Designing a nanobody against a PIN family toxin

A protein surface that mixes charged and nonpolar side chains poses a double problem: a binder must cover the greasy parts while compensating each polar group for the water it displaces. Here that surface belongs to a putative PIN family toxin from a toxin-antitoxin system of Pseudomonadota, and the binder is a nanobody.

Target sequence: MHSDYLVIDTNILISGLLFPKSNPNLAVKKALLGYTICVSQATFDEFLEVSARPKFAKYFSIQEREEFIANLLDAVKFVEIKETITDCQDPKDNKFLEVAISAKAKYLVTGDKKDLLSMNPYRNVEIISVSEFLAETR

Starting nanobody: EVQLVESGGGLVQPGGSLRLSCAASGYTDSIFIEGWYRQAPGKGREFVAAIIRSGYTAYADSVKGRFTISRDNSKNTVYLQMNSLRAEDTAVYYCAAARDGDGRFKYWGQGTQVTVSS

Here is the predicted structure of the unmutated complex.
Amino acid sequence: MHSDYLVIDTNILISGLLFPKSNPNLAVKKALLGYTICVSQATFDEFLEVSARPKFAKYFSIQEREEFIANLLDAVKFVEIKETITDCQDPKDNKFLEVAISAKAKYLVTGDKKDLLSMNPYRNVEIISVSEFLAETR
Amino acid sequence: EVQLVESGGGLVQPGGSLRLSCAASGYTDSIFIEGWYRQAPGKGREFVAAIIRSGYTAYADSVKGRFTISRDNSKNTVYLQMNSLRAEDTAVYYCAAARDGDGRFKYWGQGTQVTVSS
């Protein structure tokens, strides 16, 4: 059976790895069980950068961060970006749209970013919140 | 402050093998992840493989079972053993690295050409 593709914004992915039983954690677990999480070089680089910031790095040791990154690398699909997107009001978020479109993802799961959520639906991609993703039934 | 130099590229027949090397120099003690990316003409850069300081490895689906990434810590060198090469593997292969504090793949090599042709 073929799994659908999914994109998760960086802060949700990091929070999901850091905070057990949180809504982001439940969403990442659901994604890992029922979907293929897609990343690009740019979104993976952002994950590396944001997870190294003091506000997140204080929650895990260097070894724990390495284990999170290893587990993520083992689970994700790196996709080739096929088009440049400039449609999001926050230019930093265009990279998530680029992955979602290039991978033909079913969902882009994002926090309370009004700029991304207000763009739903984006072509054939549903841009949904963590709460909406957790409520979703396949 | 970290320099990466790839070597080992070349021309090979389909089904053949090559081993790429990525020698790291400079301030290498804090490198926590190294990877290989490739770029074919007219295409975007594509992930190939990565290795974490702890020894974990990851591969793109297109190369699983054919490519193996490994590291020799005594030489600060990462290898990509490429077996059962196909025409679709033709690309410039780039080594990349990130240190603990950098937060992204900050260091890139110059690239080495791999051409798979009859």
């Amino acid at each position: 059976m073929h799994s659908d593709y999914l994109v998760i914004d960086t802060n949700i992915l990091i929070s999901g790895l850091l905070f057990p039983k949180s809504n982001p954690n439940l969403a990442v677990k659901k994604a890992l069980l029922g979907y293929t999480i897609c990343v690009s070089q740019a979104t993976f680089d952002e994950f590396l950068e944001v997870s190294a910031r003091p506000k997140f790095a204080k929650y895990f040791s260097i070894q724990e961060r390495e284990e999170f990154i290893a587990n993520l690398l083992d689970a994700v699909k790196f996709v080739e970006i096929k088009e440049t997107i400039t449609d999001c009001q926050d230019p930093k978020d265009n990279k998530f749209l680029e992955v979602a479109i290039s991978a033909k993802a079913k969902y882009l799961v994002t926090g309370d970013k009004k700029d991304l959520l207000s763009m739903n639906p984006y072509r054939n991609v549903e841009i949904i919140s963590v709460s909406e993703f957790l409520a979703e039934t396949r | 402050e970290v320099q990466l130099v790839e070597s080992g590229g070349g021309l090979v027949q389909p089904g053949g093998s090559l081993r790429l090397s990525c020698a790291a120099s400079g301030y290498t003690d804090s490198i926590f992840i190294e990877g290989w990316y490739r770029q074919a003409p007219g295409k975007g850069r594509e992930f190939v493989a990565a290795i974490i300081r702890s020894g974990y490895t990851a591969y793109a689906d297109s190369v699983k079972g054919r490519f193996t990434i490994s590291r020799d810590n005594s030489k600060n060198t990462v290898y990509l053993q490429m077996n059962s090469l196909r025409a679709e593997d033709t690309a410039v292969y780039y080594c990349a690295a990130a240190r603990d504090g950098d937060g992204r793949f900050k260091y890139w090599g110059q690239g080495t050409q791999v051409t798979v042709s009859s």

Every structure and binding outcome described here is computed, not measured. Each design modifies the template, meaning the best design so far. Numbering runs sequentially along each chain, and residues belong to the nanobody unless marked as the target's.

1. Does Y56K/D100R/D102G favour binding or disfavour it? Prediction: It favours it greatly. The starting nanobody has no reliable placement, but now K56 in CDR2 rests against target A70. In CDR3, R100 lies against target E66 and forms a salt bridge with it, while the G102 backbone hydrogen-bonds to target R65. Trading negative charge for positive plausibly suits this acid-rich site, though no single change can take the credit. This becomes the template.

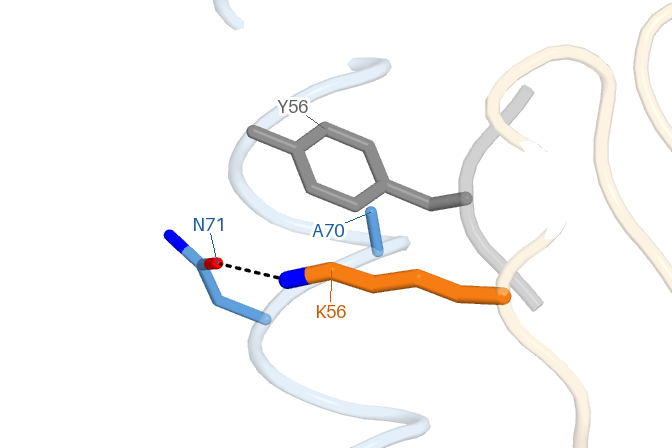
Y56K beside target A70 and N71, with the old side chain gray, the new one orange and target residues blue. The close-ups each come from a single predicted structure, whose polar contacts are dashed; the text follows the consensus of the predictions, so the two can differ.

2. After G101N/G102Y, how well does the nanobody bind? Prediction: Probably far less well. In the template, G101 grazes target A52, I62, R65 and E66, and G102 bonds to target R65. The variant cannot be placed with confidence, perhaps because this stretch of loop needs compact, flexible residues. The template stays.

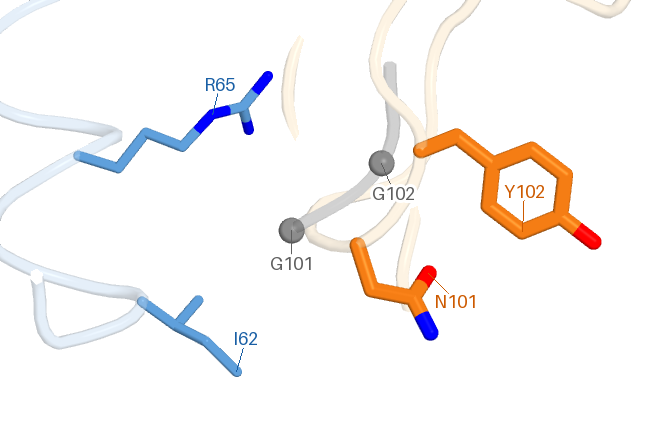
G101N/G102Y with target I62 and R65.

3. Would A58N/Y59F/R100K make binding worse or better? Prediction: Much worse. In the template, A58 sits against target L73 and F78, Y59 skims target F78, and R100 pairs with target E66. No dependable pose remains. Polar asparagine may suit the greasy patch poorly, or lysine may not reproduce arginine's hydrogen bonds. All three changes are dropped.

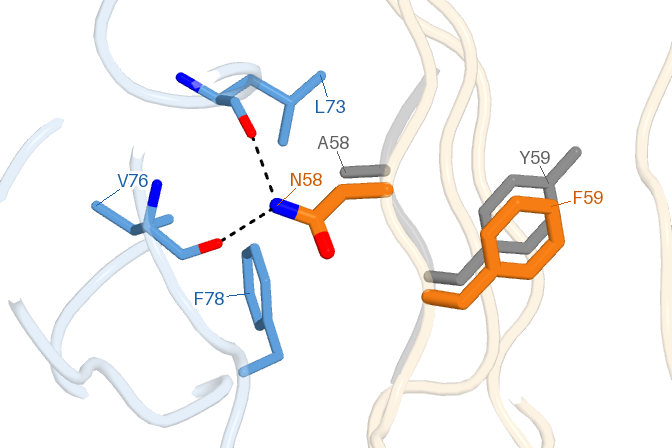
A58N/Y59F with target L73, V76 and F78.

4. Does A98L favour binding or disfavour it? Prediction: It favours it. A98 in CDR3 makes no consistent contact, whereas the longer leucine reaches target L48. Burying these two nonpolar side chains together apparently outweighs the loss of packing between I33 and target F44. L98 joins the template.

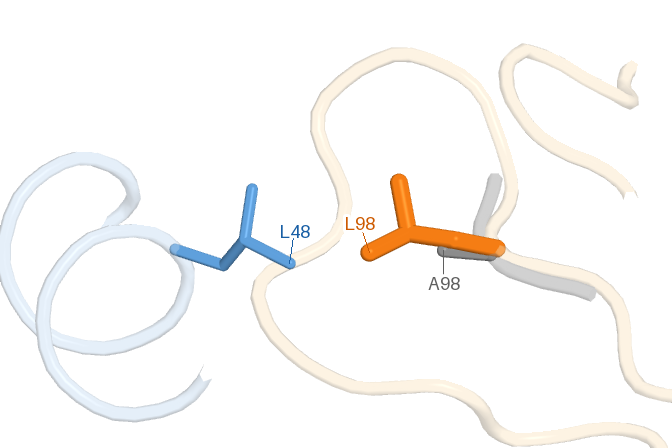
A98L with target L48.

5. After G102Q/G103T, how well does the nanobody bind? Prediction: Probably much less well. Both positions keep their backbone hydrogen bonds, to target R65 and E49 respectively. T103 even adds packing against target E49 and A52, as does R100 against target E66. However, framework F47 loses its backbone bond to target Q41, and K56 leaves target D74, suggesting that local gains disturb the wider fit. Both glycines stay.

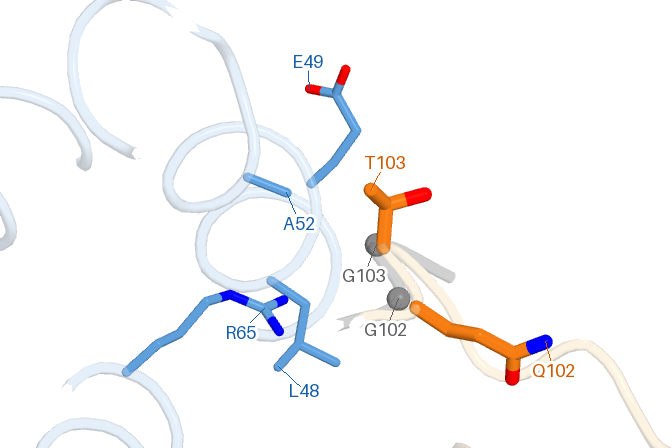
G102Q/G103T with target L48, E49, A52 and R65.

6. Would A58P/R100F make binding worse or better? Prediction: Far worse. The template has A58 against target L73 and R100 paired with target E66, while the variant has no trustworthy placement. Phenylalanine cannot form a salt bridge, and proline restricts the backbone, so either could be responsible. Neither is kept.

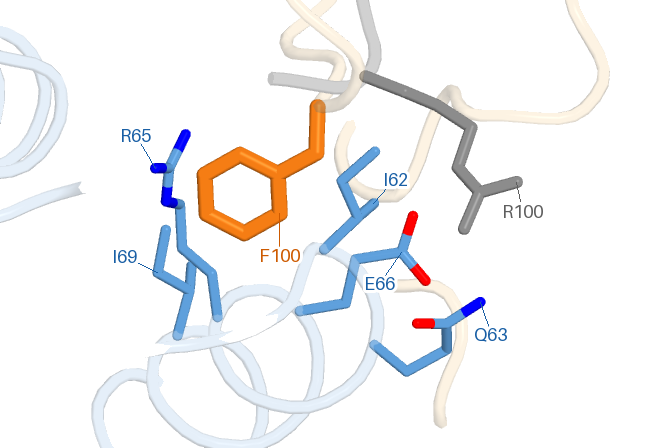
R100F with target I62, Q63, R65, E66 and I69.

7. Does I52V/T57A favour binding or disfavour it? Prediction: It favours it. In CDR2, valine keeps isoleucine's contact with target A70, and A57 brushes target L73 and D74, where threonine has no steady partner. Smaller side chains may let the loop settle more comfortably, but the contacts explain little. Both changes enter the template.

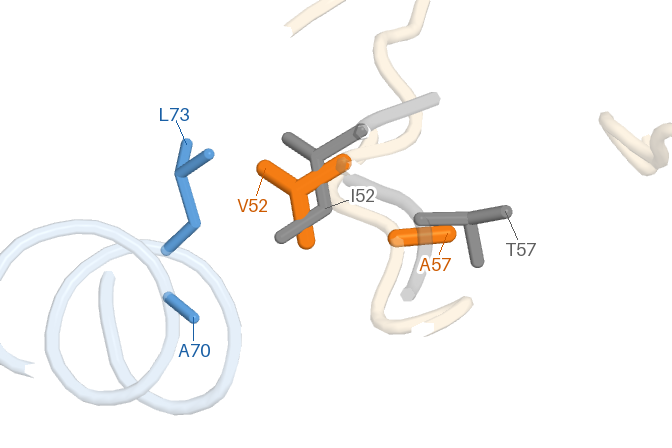
I52V/T57A with target A70 and L73.

8. After S54G/R100K, how well does the nanobody bind? Prediction: Probably far less well. In the template, S54 only grazes target A70, while R100 forms the salt bridge with target E66. The variant's placement is uncertain despite its unchanged charge. Arginine's broad guanidinium group may matter, or glycine may loosen CDR2. The template stands.

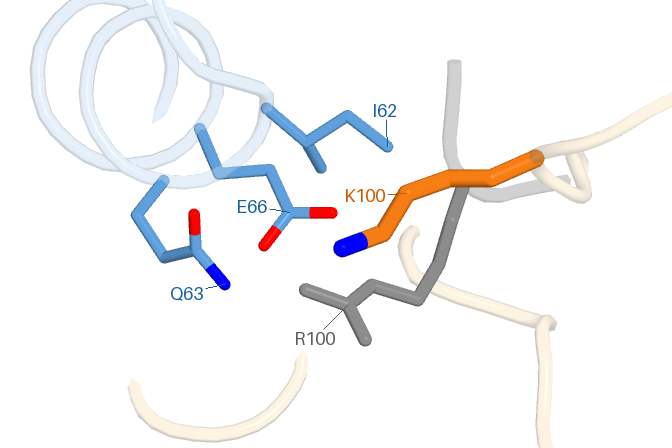
R100K laid onto the template's pose, with target I62, Q63 and E66.

9. Would F32A/K56R make binding worse or better? Prediction: Much worse. Like lysine, R56 touches target A70 and hydrogen-bonds to target N71, and it adds salt bridges to target E67 and D74. In CDR1, however, F32 covers target E66 and I69, and alanine retains only the first. A58 also loses target F78, although I33 gains target I69 and F105 gains target L48. Losing the aromatic ring may outweigh these additions, but its effect is not isolated. Both changes are discarded.

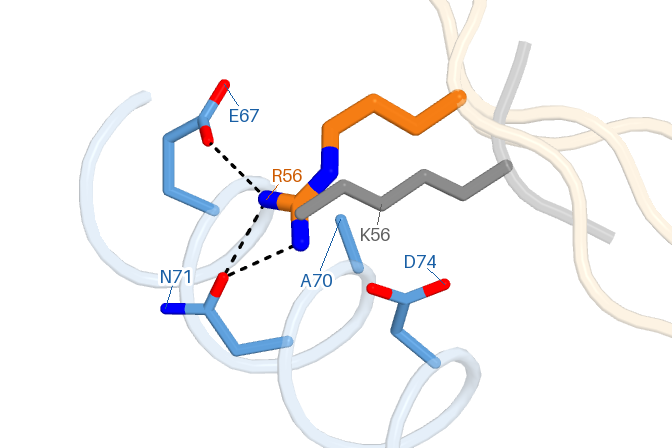
K56R with target E67, A70, N71 and D74.

10. Does L98R/R100K/G102A favour binding or disfavour it? Prediction: It strongly disfavours it. In the template these positions meet target L48, E66 and R65 respectively, and the variant finds no convincing pose. A charge beside nonpolar target L48 is one plausible cost, though the other changes may contribute. The template is unchanged.

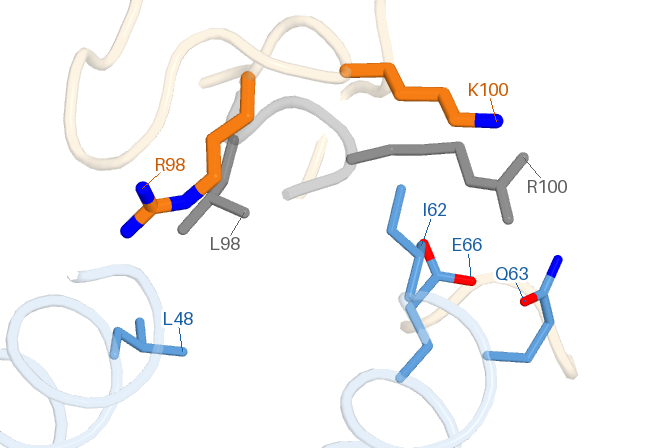
L98R/R100K laid onto the template's pose, with target L48, I62, Q63 and E66.

11. After I33M/A58G, how well does the nanobody bind? Prediction: Probably better than before. I33 in CDR1 merely skims target I69 and L73, whereas flexible, unbranched methionine packs against target L48. G58 gives up most of alanine's contact with target L73 and F78, but A50 now rests on target L73. The nonpolar surfaces may fit better overall, and both changes are carried forward.

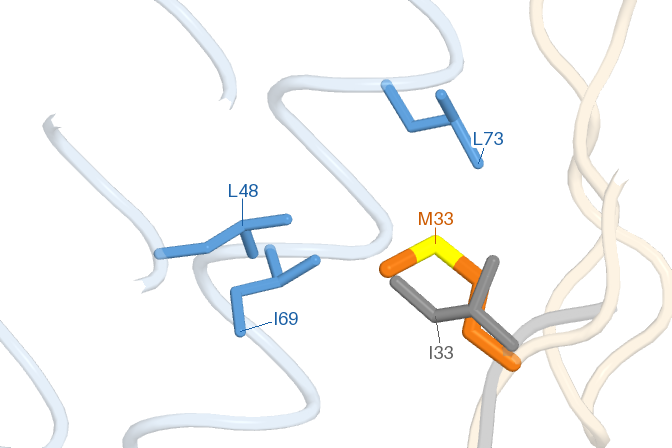
I33M with target L48, I69 and L73.

12. Would F32Y/V52Q make binding worse or better? Prediction: Far worse. The nanobody adopts another pose. Position 32 leaves target E66 and I69 to bond with the backbone of target N71, and position 52 trades target A70 for a hydrogen bond to target K29. Both changes add polar groups, which may be unwelcome where the template relies on nonpolar packing. Neither is kept.

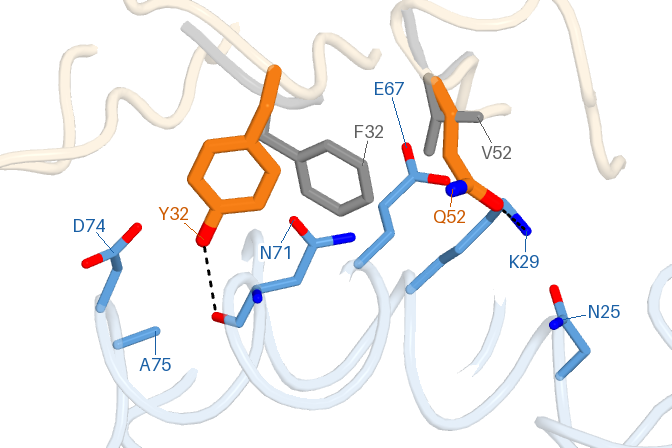
F32Y/V52Q, with the template laid onto the variant's pose, beside target N25, K29, E67, N71, D74 and A75.

13. Does L98F favour binding or disfavour it? Prediction: It strongly disfavours it. L98 touches target L48 only lightly in the current template, yet phenylalanine leaves the nanobody without a reliable pose. Since leucine outperforms alanine in design 4, size and shape seem to matter here, and a rigid ring may not fit. L98 stays.

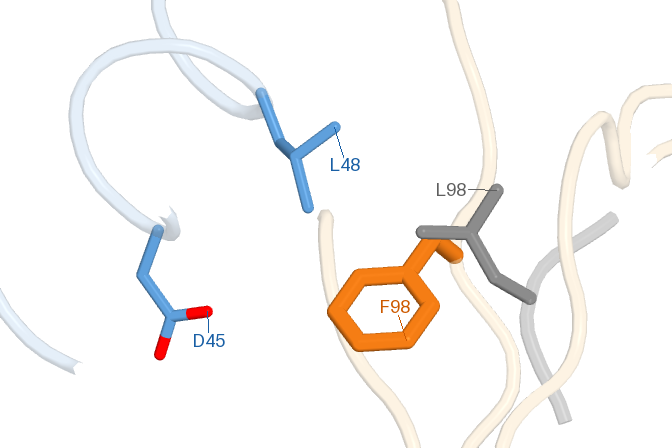
L98F with target D45 and L48.

14. After R100L/G103V, how well does the nanobody bind? Prediction: Probably much less well. In the template, R100 lies against target I62 and pairs with target E66, while G103 bonds backbone to backbone with target E49. The variant has no clear placement. Leucine forfeits the charge, and branched valine may strain the loop. The template stands.

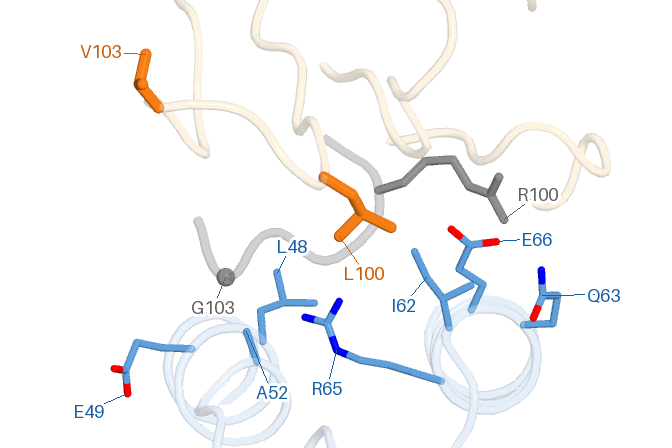
R100L/G103V laid onto the template's pose, with target L48, E49, A52, I62, Q63, R65 and E66.

15. Would G101L make binding worse or better? Prediction: Much worse. G101 just brushes target A52 and R65, and leucine finds no steady partner. The pose shifts, and packing is lost between M33 and target L48, A50 and target L73, and D61 and target K77. Glycine probably allows a loop shape or close approach on which distant contacts depend, and it stays.

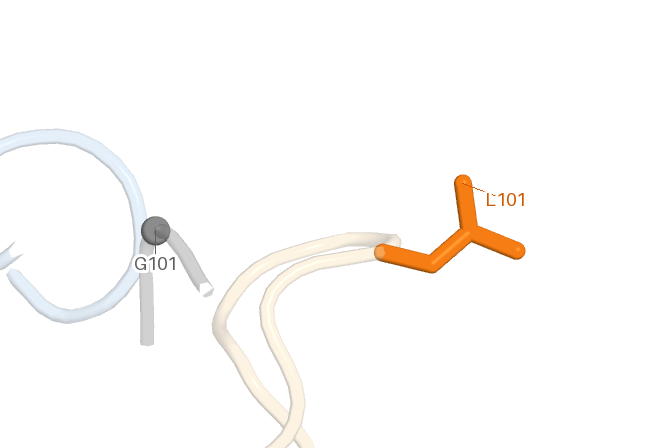
G101L, with the template laid onto the variant's pose and no target residue near enough to draw.

16. Does A57Y favour binding or disfavour it? Prediction: Neither, it seems. Tyrosine, like alanine, only skims target L73 and D74. The position appears to have room to spare, so small size here is unlikely to explain the gain in design 7. The template keeps A57.

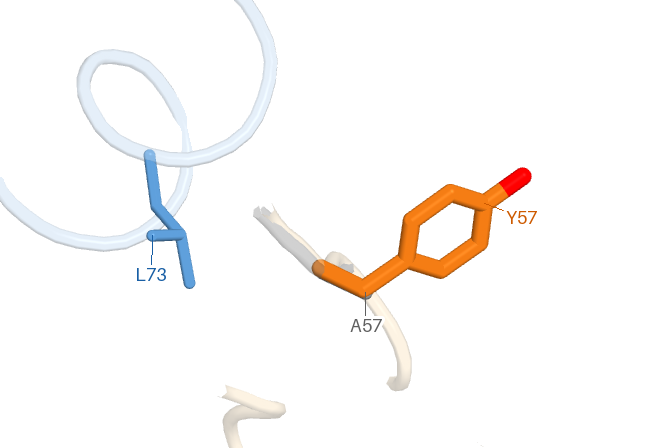
A57Y with target L73.

17. After G102S, how well does the nanobody bind? Prediction: Probably about as well as before. The hydrogen bond to target R65 comes from the backbone, and serine preserves it. Glycine thus appears dispensable here, but serine offers no clear advantage and is not adopted.

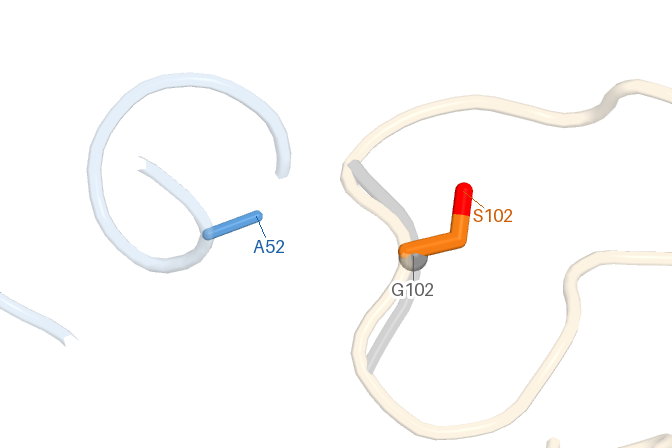
G102S with target A52.

18. Would M33I/K56S make binding worse or better? Prediction: Far worse. In the template, M33 meets target L48, and K56 spans target A70, N71 and D74. The variant sits differently, with I33 against target K29, L32 and L33, and S56 bonded to target K29. Earlier templates accommodate I33, so losing the long, charged lysine is the likelier cause, though it is not tested alone. Neither change is kept.

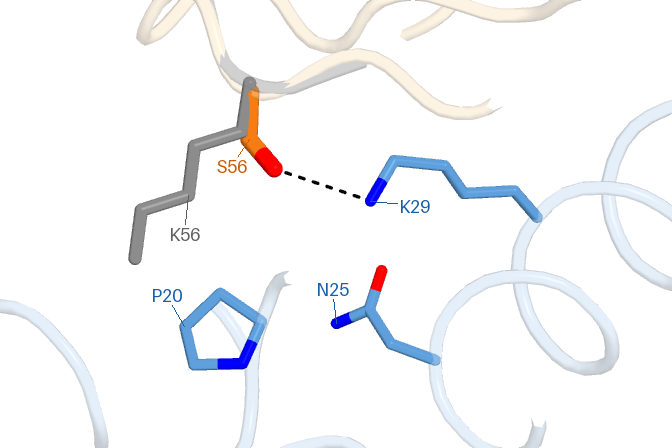
K56S, with the template laid onto the variant's pose, beside target P20, N25 and K29.

The best overall is design 11, which carries I33M/I52V/Y56K/T57A/A58G/A98L/D100R/D102G. Its interface is modelled with confidence, and it is predicted to bind far better than the start.

Final nanobody: EVQLVESGGGLVQPGGSLRLSCAASGYTDSIFMEGWYRQAPGKGREFVAAIVRSGKAGYADSVKGRFTISRDNSKNTVYLQMNSLRAEDTAVYYCAALRRGGGRFKYWGQGTQVTVSS

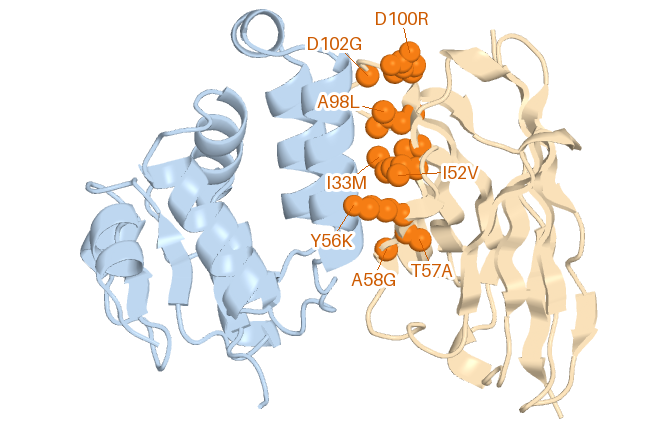
The final complex, with the target pale blue, the nanobody pale orange and side chains that differ from the start as orange spheres.

On this largely helical site, the predictions favour nonpolar packing flanked by charged groups. The packing comes from aromatic F32 on target E66 and I69, flexible M33 and medium-sized L98 near target L48, and compact A50 and V52 on target L73 and A70 respectively. Long, positive side chains suit the acidic positions, with R100 at target E66 and K56 beside target D74. The framework contributes too, although no design varies these residues: F47 meets target Q41 and F78, and D61 pairs with target K77 and bonds to the backbone of target F78.

In CDR3, the predictions favour glycine at 101 and 103 and glycine or serine at 102, with the backbone bonding to target R65 and E49. They argue most directly against bulk at 101 and a ring at 98. On the evidence of combined changes, they also discourage replacing R100, even with lysine, shortening F32 or K56, and adding polar groups at 32 and 52. Extra contacts in one place are not expected to help if they come at the cost of the overall fit.